Client: The target is a response regulator transcription factor from Burkholderiales, possibly just one domain of it.

Target sequence: MPPAYRIAVVESDDLMRQLIVQWLAEAGHTVTVAQPGTLAGLQVDLVIANVSSPRSAAPLVRRLKALQHVPLIVLSARLGRGQGTSAPLIGQLGAAAVLPKPFTHGELMQAVETAMG

Starting nanobody, numbered sequentially: QVQLVESGGGLVQAGGSLRLSCAASRRTSGIIAMAWFRQAPGKEREFVAKIFWLTGYITYGDSVKGRFTISRDKGKNTVYLQMDSLKPEDTAVYYCAAQVLESSPGTEVEYNYWGQGTQVTVSS

The two are predicted to dock like this:
């Protein structure tokens, strides 16, 4: 049996949030929907969080890592688009992965495996 | 806020079939999954079947695989359980449950809505 993780999801888009939660729950994970202000009290193994702005990505990643000392997967529509520079910086700040939107079910599952591995 | 109403239970002879329905009282955004559970007298509640609302991904309890089929009609906010090859061991109250995302952050996704149950009785 693949391991099951406790995963916090920070995503404000209703449809994207529902889809991410559903895919993680299908894989057997326990999912909590969170905001940055509610993360510090959660006992989770992994955080998956949307970053809406490349300019604010590094401060946000640092804040999320400080609030939870577990792996962080960053989701973003803007970090993977042609400009190419923010994803390596996010990795250097300690994010376990950057997953550009749109992504597939398989890409999300692979990111989780990689972050937990 | 969401009420789940089961129907279709009843008395049936072993080897027979029943179809259960469970309707949400109104259209509900945020449904992650709907599921059926059952509880026989003196026993713990047992998972029967689950369908994930967006993808249609399905899981079954081991005791019902191959005999029961879950399906959904998203337009009617309704889940169905087709029960074939019924055995006396299937006698139980069957409960519909839903996992619905609430607005409250920090809350684990769980079955937060339950129906009142419908009796299924399978005679020898």
């Amino acid at each position: 049996m693949p391991p099951a993780y406790r995963i916090a999801v920070v995503e404000s888009d209703d449809l994207m949030r529902q889809l991410i939660v559903q895919w993680l729950a299908e894989a057997g994970h326990t999912v909590t929907v969170a905001q940055p202000g509610t993360l510090a009290g959660l006992q989770v193994d992994l955080v998956i969080a949307n970053v809406s702005s490349p300019r604010s990505a590094a401060p946000l990643v640092r804040r999320l890592k400080a609030l939870q000392h577990v792996p962080l997967i960053v989701l973003s529509a803007r970090l993977g688009r042609g400009q190419g520079t923010s994803a390596p910086l996010i990795g250097q700040l300690g994010a376990a992965a950057v997953l550009p939107k749109p992504f597939t079910h398989g890409e999300l599952m692979q990111a989780v495996e990689t972050a937990m591995g | 806020q969401v009420q789940l109403v089961e129907s279709g239970g009843g008395l049936v002879q072993a080897g027979g079939s029943l179809r259960l329905s469970c309707a949400a009282s109104r259209r509900t955004s945020g449904i992650i999954a709907m599921a059926w559970f059952r509880q026989a007298p003196g026993k713990e509640r047992e998972f029967v079947a689950k369908i994930f609302w967006l993808t249609g991904y399905i899981t079954y309890g081991d005791s019902v695989k191959g005999r029961f089929t879950i399906s959904r009609d998203k337009g009617k906010n309704t889940v169905y359980l087709q029960m074939d090859s019924l055995k006396p061991e299937d006698t139980a109250v069957y409960y519909c449950a839903a996992q619905v995302l609430e607005s409250s952050p920090g809350t684990e996704v769980e079955y937060n809505y339950w129906g009142q149950g419908t009796q299924v009785t399978v005679s020898s």

Consultant: The structures and outcomes discussed here are computed predictions, plausible but never checked by experiment.

Client: The first trial changes the binder with p.Tyr57Ile and p.Leu101Lys. Tyr57, in CDR2, rests against target Glu26, and Leu101, in CDR3, against target Arg17, Gln18 and Val33.

Consultant: The modelled interface deteriorates sharply, leaving no reliable binding mode. Lysine may put an unwelcome positive charge near target Arg17, but the lost aromatic ring could matter too.

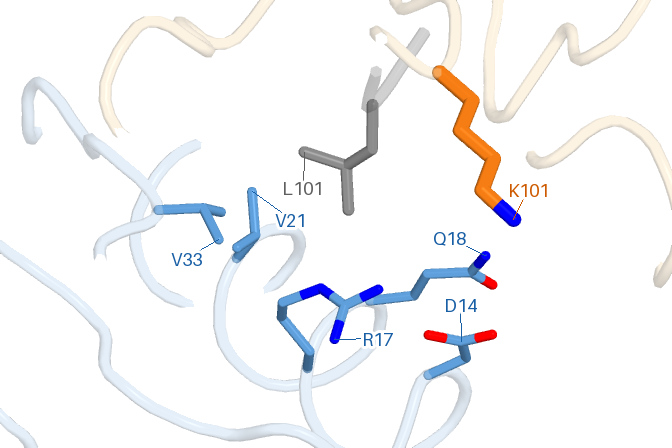
p.Leu101Lys near target Arg17, Gln18 and Val33, with the old side chain gray, the new one orange and target residues blue. These views use one predicted model apiece and draw its polar contacts as dashes; only those that persist from model to model count as bonds in the text.

Client: What about p.Gly30Ser, p.Pro105Gly and p.Thr107Tyr? Gly30, in CDR1, grazes target Gln18. In CDR3, Pro105 contacts target Ala34, Gln35 and Thr38, while Thr107 skims target residues 31–33.

Consultant: Predicted binding is reduced, and the placement becomes uncertain. Replacing proline with glycine may loosen the loop, though no single change can be blamed.

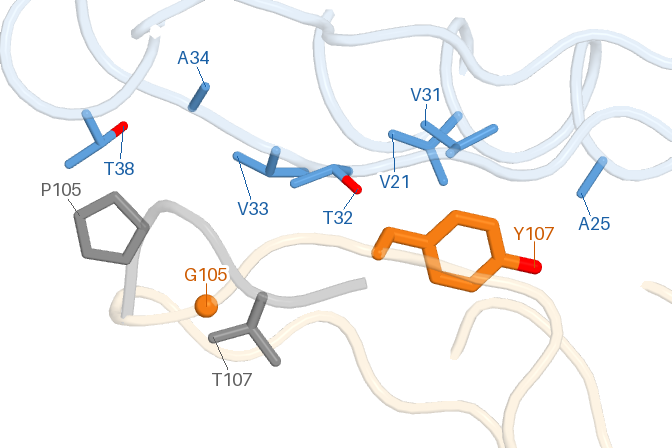
p.Thr107Tyr and p.Pro105Gly, overlaid on the earlier pose, near target Val31 to Ala34.

Client: And p.Gln99Met? This CDR3 glutamine has no lasting target contact.

Consultant: It is predicted to be helpful, giving the best design so far. Methionine makes no lasting contact either. Binder Ile32 gains a backbone hydrogen bond to target Gln22 but leaves target Gln18, and binder Thr55 loses its bond to Gln22. Any benefit is presumably indirect.

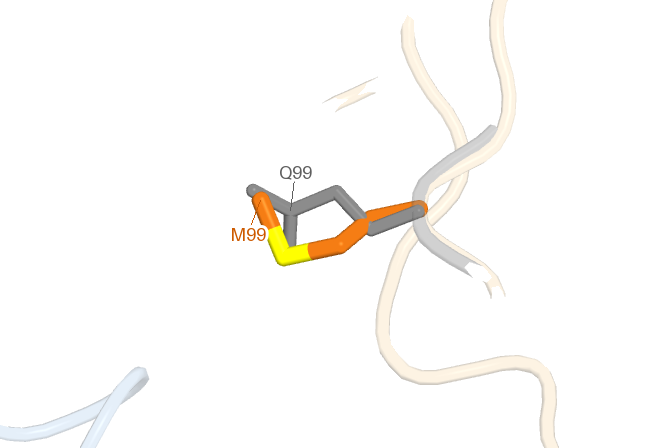
p.Gln99Met, with no target residue close enough to draw.

Client: With Met99 kept, what does p.Thr107Val do? The threonine only skims the target strand at residues 31–33.

Consultant: Predicted binding is essentially unchanged, so it is set aside. The similarly shaped valine skims the same residues, suggesting the hydroxyl contributes little.

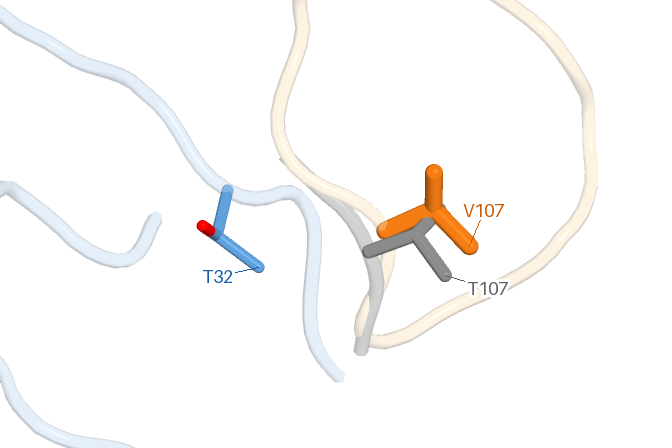
p.Thr107Val beside target Thr32.

Client: Take p.Gly30Gln, p.Phe52Arg and p.Trp53Arg. Gly30 grazes target Gln18. In CDR2, Phe52 lies against target Gln22, Ala25 and Glu26, and Trp53 brushes Gln22.

Consultant: The calculation strongly disfavors them and finds no dependable pose. Arginine might seem suited to target Glu26, but losing two aromatic rings probably costs more than charge can repay.

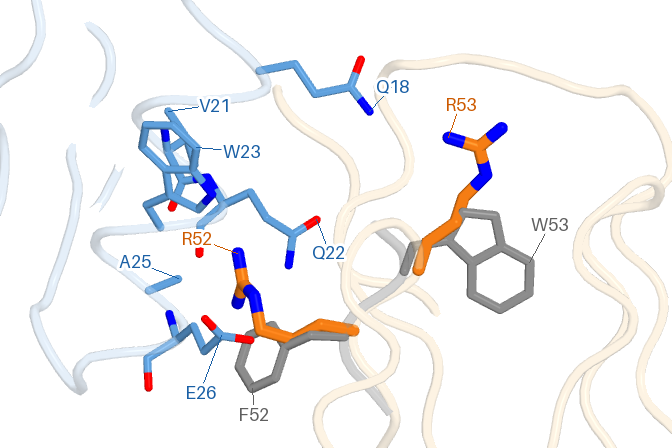
p.Phe52Arg and p.Trp53Arg, overlaid on the earlier pose, near target Gln22, Ala25 and Glu26.

Client: How about p.Phe52Trp, p.Tyr57Arg and p.Val109Ala? Phe52 and Tyr57 both touch target Glu26. Val109, in CDR3, contacts target Val21 and Val31, forming a backbone hydrogen bond with the latter.

Consultant: They are expected to reduce affinity. Trp52 keeps the phenylalanine's contacts and Arg57 forms a salt bridge with target Glu26. Ala109 retains the backbone bond but loses the packing, and binder Ile32 slips off target Val21 and Gln22. Lost hydrophobic contact may outweigh the salt bridge.

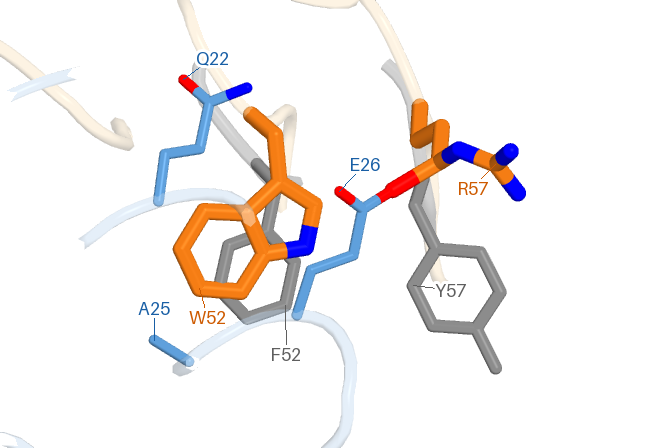
p.Phe52Trp and p.Tyr57Arg with target Gln22, Ala25 and Glu26.

Client: What if p.Ile31Leu accompanies p.Thr107Val? Ile31, in CDR1, brushes target Gln18 and Gln22, and Thr107 skims the target strand.

Consultant: The pair is predicted to be harmless, but no advance, and is dropped. Binder Thr55 regains its bond to target Gln22. Both new side chains stay peripheral, which probably limits their effect.

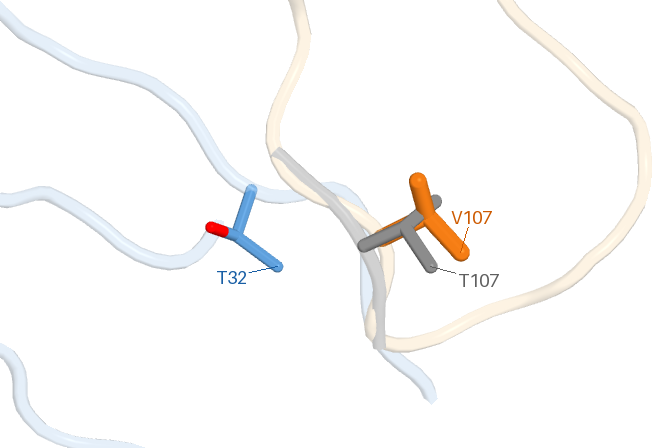
p.Thr107Val, from the paired changes, beside target Thr32.

Client: And p.Phe52His alone, where the ring meets target Gln22, Ala25 and Glu26?

Consultant: Predicted binding is greatly reduced, with no trustworthy placement. Histidine is aromatic too, but smaller and more polar, so this helical surface seems to need a broad, hydrophobic ring.

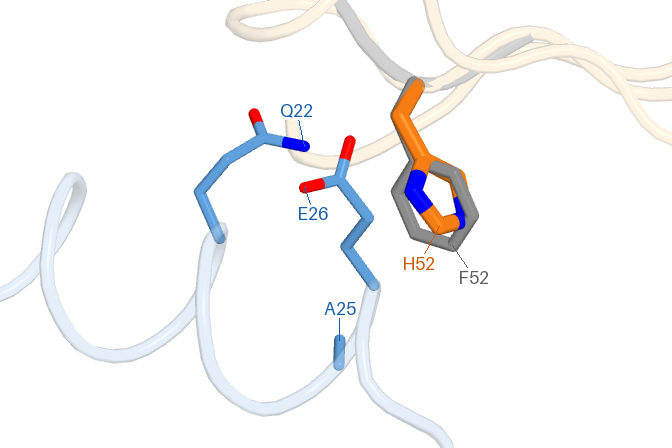
p.Phe52His, overlaid on the earlier pose, near target Gln22, Ala25 and Glu26.

Client: What does p.Ile31Leu do by itself, given isoleucine's light touch on target Gln18 and Gln22?

Consultant: The modelled interface fares about the same, and the change is not kept. Leu31 has no steady contact, while binder Ile32 loses its bond to target Gln22 and binder Leu101 its contact with target Val21, apparently at little cost.

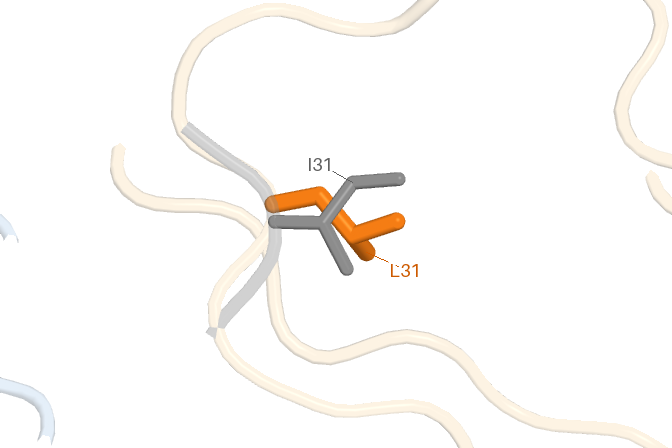
p.Ile31Leu, with no target residue near enough to show.

Client: Consider p.Gly30Asn, at the glycine grazing target Gln18.

Consultant: The calculation is indifferent, so glycine stays. Asparagine hydrogen-bonds to target Gln18, but binder Ile32 loses its bond to target Gln22. The two may cancel.

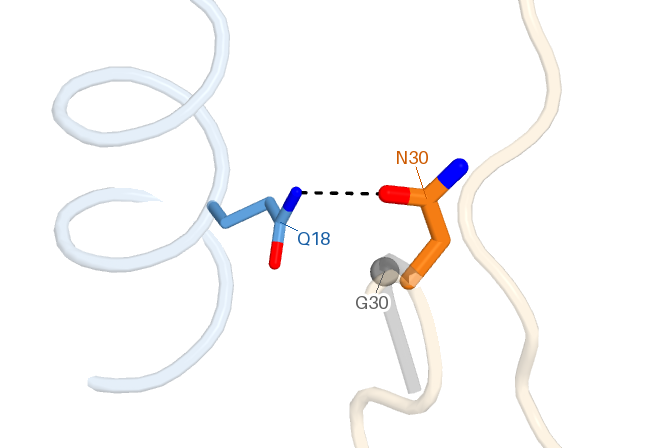
p.Gly30Asn beside target Gln18.

Client: Now p.Ile31Leu with p.Glu102Pro. Ile31 brushes target Gln18 and Gln22, while Glu102, in CDR3, has no lasting contact.

Consultant: The modelled interface improves, and both join the best design so far. Leu31's backbone hydrogen-bonds to target Gln18, and binder Ile32 regains contact there while losing its bond to target Gln22. Pro102 has no steady contact. Since leucine alone is neutral, proline may help by stiffening CDR3, alone or in concert with it.

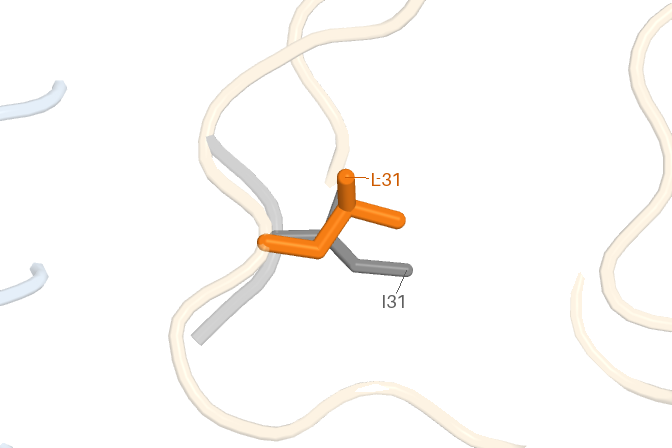
p.Ile31Leu, from the paired changes, with no target residue within drawing range.

Client: What about p.Leu54Ser, p.Ser104Thr and p.Pro105Lys? Leu54, in CDR2, contacts target Gln18 and Gln22, with a backbone bond to Gln22. Ser104 grazes target Val33, and Pro105 rests on target Gln35.

Consultant: These are predicted to be very harmful. Ser54 hydrogen-bonds to target Gln22 but lacks leucine's packing, binder Phe52 loses that glutamine, and Thr104 has no steady contact. Lys105 reaches target Val33 and Gln35 but lies near target Arg17. Charge repulsion and lost packing probably both contribute.

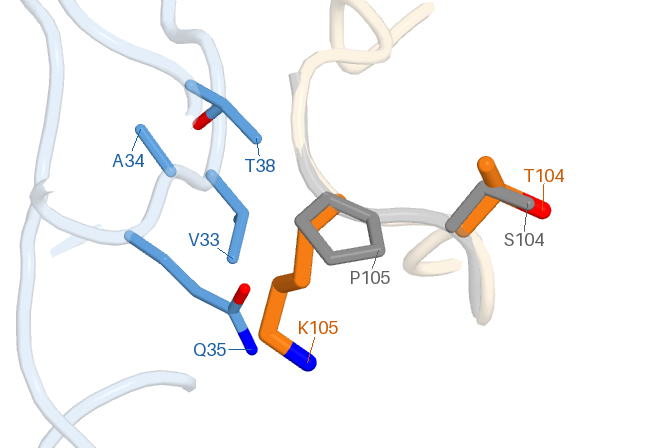
p.Pro105Lys and p.Ser104Thr near target Val33, Ala34, Gln35 and Thr38.

Client: And p.Leu54Tyr with p.Gly106His? Leu54 sits against target Gln18 and Gln22, and Gly106, in CDR3, pairs backbone to backbone with target Val33.

Consultant: Expected affinity falls steeply, and no convincing pose emerges. Glycine may allow a close approach that histidine blocks, although the bulky tyrosine could also be responsible.

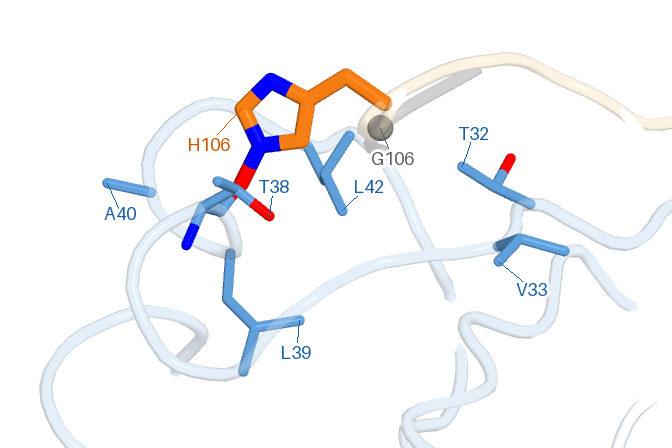
p.Gly106His near target Thr32, Val33 and Thr38.

Client: Take p.Tyr57Phe, p.Leu101Ile and p.Thr107Val. Tyr57 touches target Glu26, Leu101 now contacts target Gln18 and Val21, and Thr107 skims the target strand.

Consultant: The calculation favors them, and all enter the best design so far. Phe57 keeps target Glu26, Ile101 adds target Val33 to leucine's contacts, Val107 stays peripheral, and binder Thr55 bonds to target Gln22 again. Fuller hydrophobic packing at 101 is a plausible reason, but that change is not isolated.

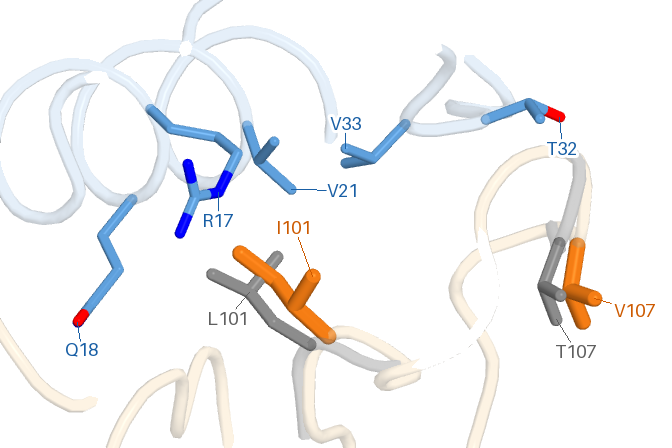
p.Leu101Ile and p.Thr107Val with target Gln18, Val21, Thr32 and Val33.

Client: How do p.Gly30Ile, p.Gly106Ser and p.Val109Leu fare? Gly30 grazes target Gln18. Gly106 and Val109 make backbone bonds to target Val33 and Val31 respectively, and Val109 also touches target Val21.

Consultant: The modelled interface deteriorates badly, with no credible placement. All three add bulk, which at 106 or 109 might prise the paired backbones apart.

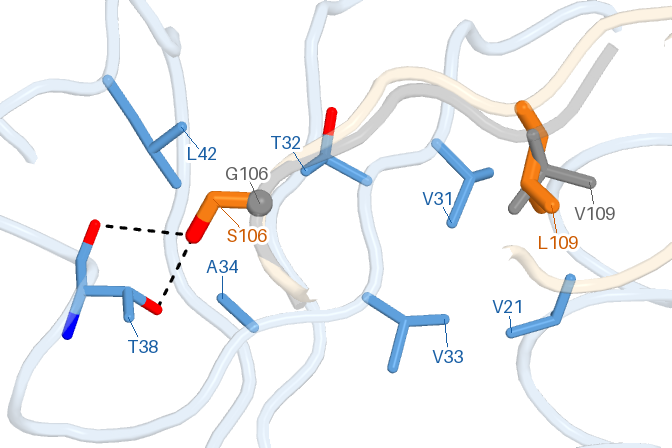
p.Gly106Ser and p.Val109Leu near target Val21, Val31 and Val33.

Client: And p.Ile32Trp with p.Phe52Gln? Ile32, in CDR1, nestles against target Gln18, Val21 and Gln22, and Phe52 against target Gln22, Ala25 and Glu26.

Consultant: Predicted binding is severely reduced, and the pose cannot be established. Tryptophan may crowd the helix, while glutamine, like histidine, lacks the hydrophobic face that position 52 seems to need.

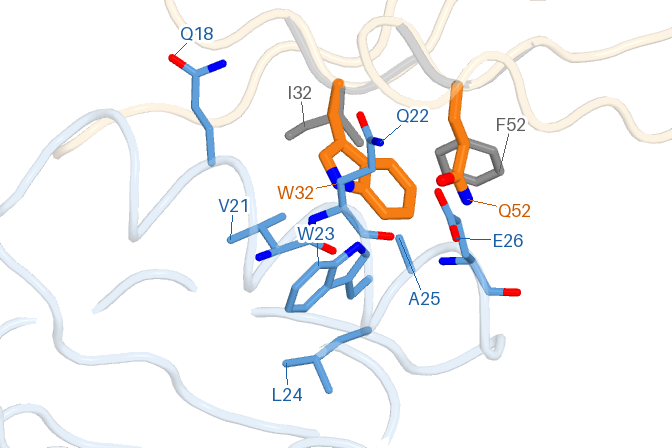
p.Ile32Trp and p.Phe52Gln, overlaid on the earlier pose, near target Gln18, Val21, Gln22 and Ala25.

Client: Which design is best overall?

Consultant: The one carrying p.Ile31Leu, p.Tyr57Phe, p.Gln99Met, p.Leu101Ile, p.Glu102Pro and p.Thr107Val. Its predicted binding is greatly improved over the start, though confidence in the interface is only moderate.

Final sequence: QVQLVESGGGLVQAGGSLRLSCAASRRTSGLIAMAWFRQAPGKEREFVAKIFWLTGFITYGDSVKGRFTISRDKGKNTVYLQMDSLKPEDTAVYYCAAMVIPSSPGVEVEYNYWGQGTQVTVSS

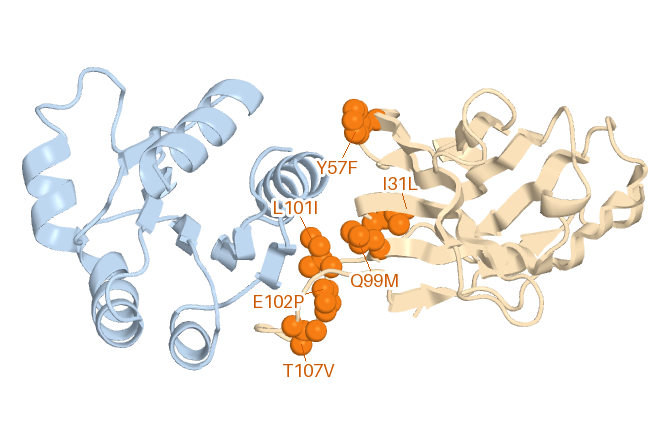
The final complex, with the target pale blue, the binder pale orange and side chains differing from the start as orange spheres.

Client: What does this target want from a binder?

Consultant: Along the target helix from Gln18 to Glu26, the predictions favor hydrophobic side chains: binder Ile32, Leu54 and Ile101, plus phenylalanine at 52 and 57. Binder Thr55 adds hydrogen bonds to target Gln22 and Glu26.

Along the target strand, they favor backbone pairing through binder Gly106 and Val109, with that valine covering target Val21 and Val31. Binder Pro105 rests on target Ala34, Gln35 and Thr38, and binder Glu108 on target Thr30. Binder Met99, and probably Pro102, seem to help without steady contact.

They disfavor a polar residue at binder position 52. Less certainly, because these changes come in groups, they argue against positive charge near target Arg17, extra bulk at binder positions 32, 54, 106 or 109, and giving up hydrophobic packing for a salt bridge or hydrogen bond.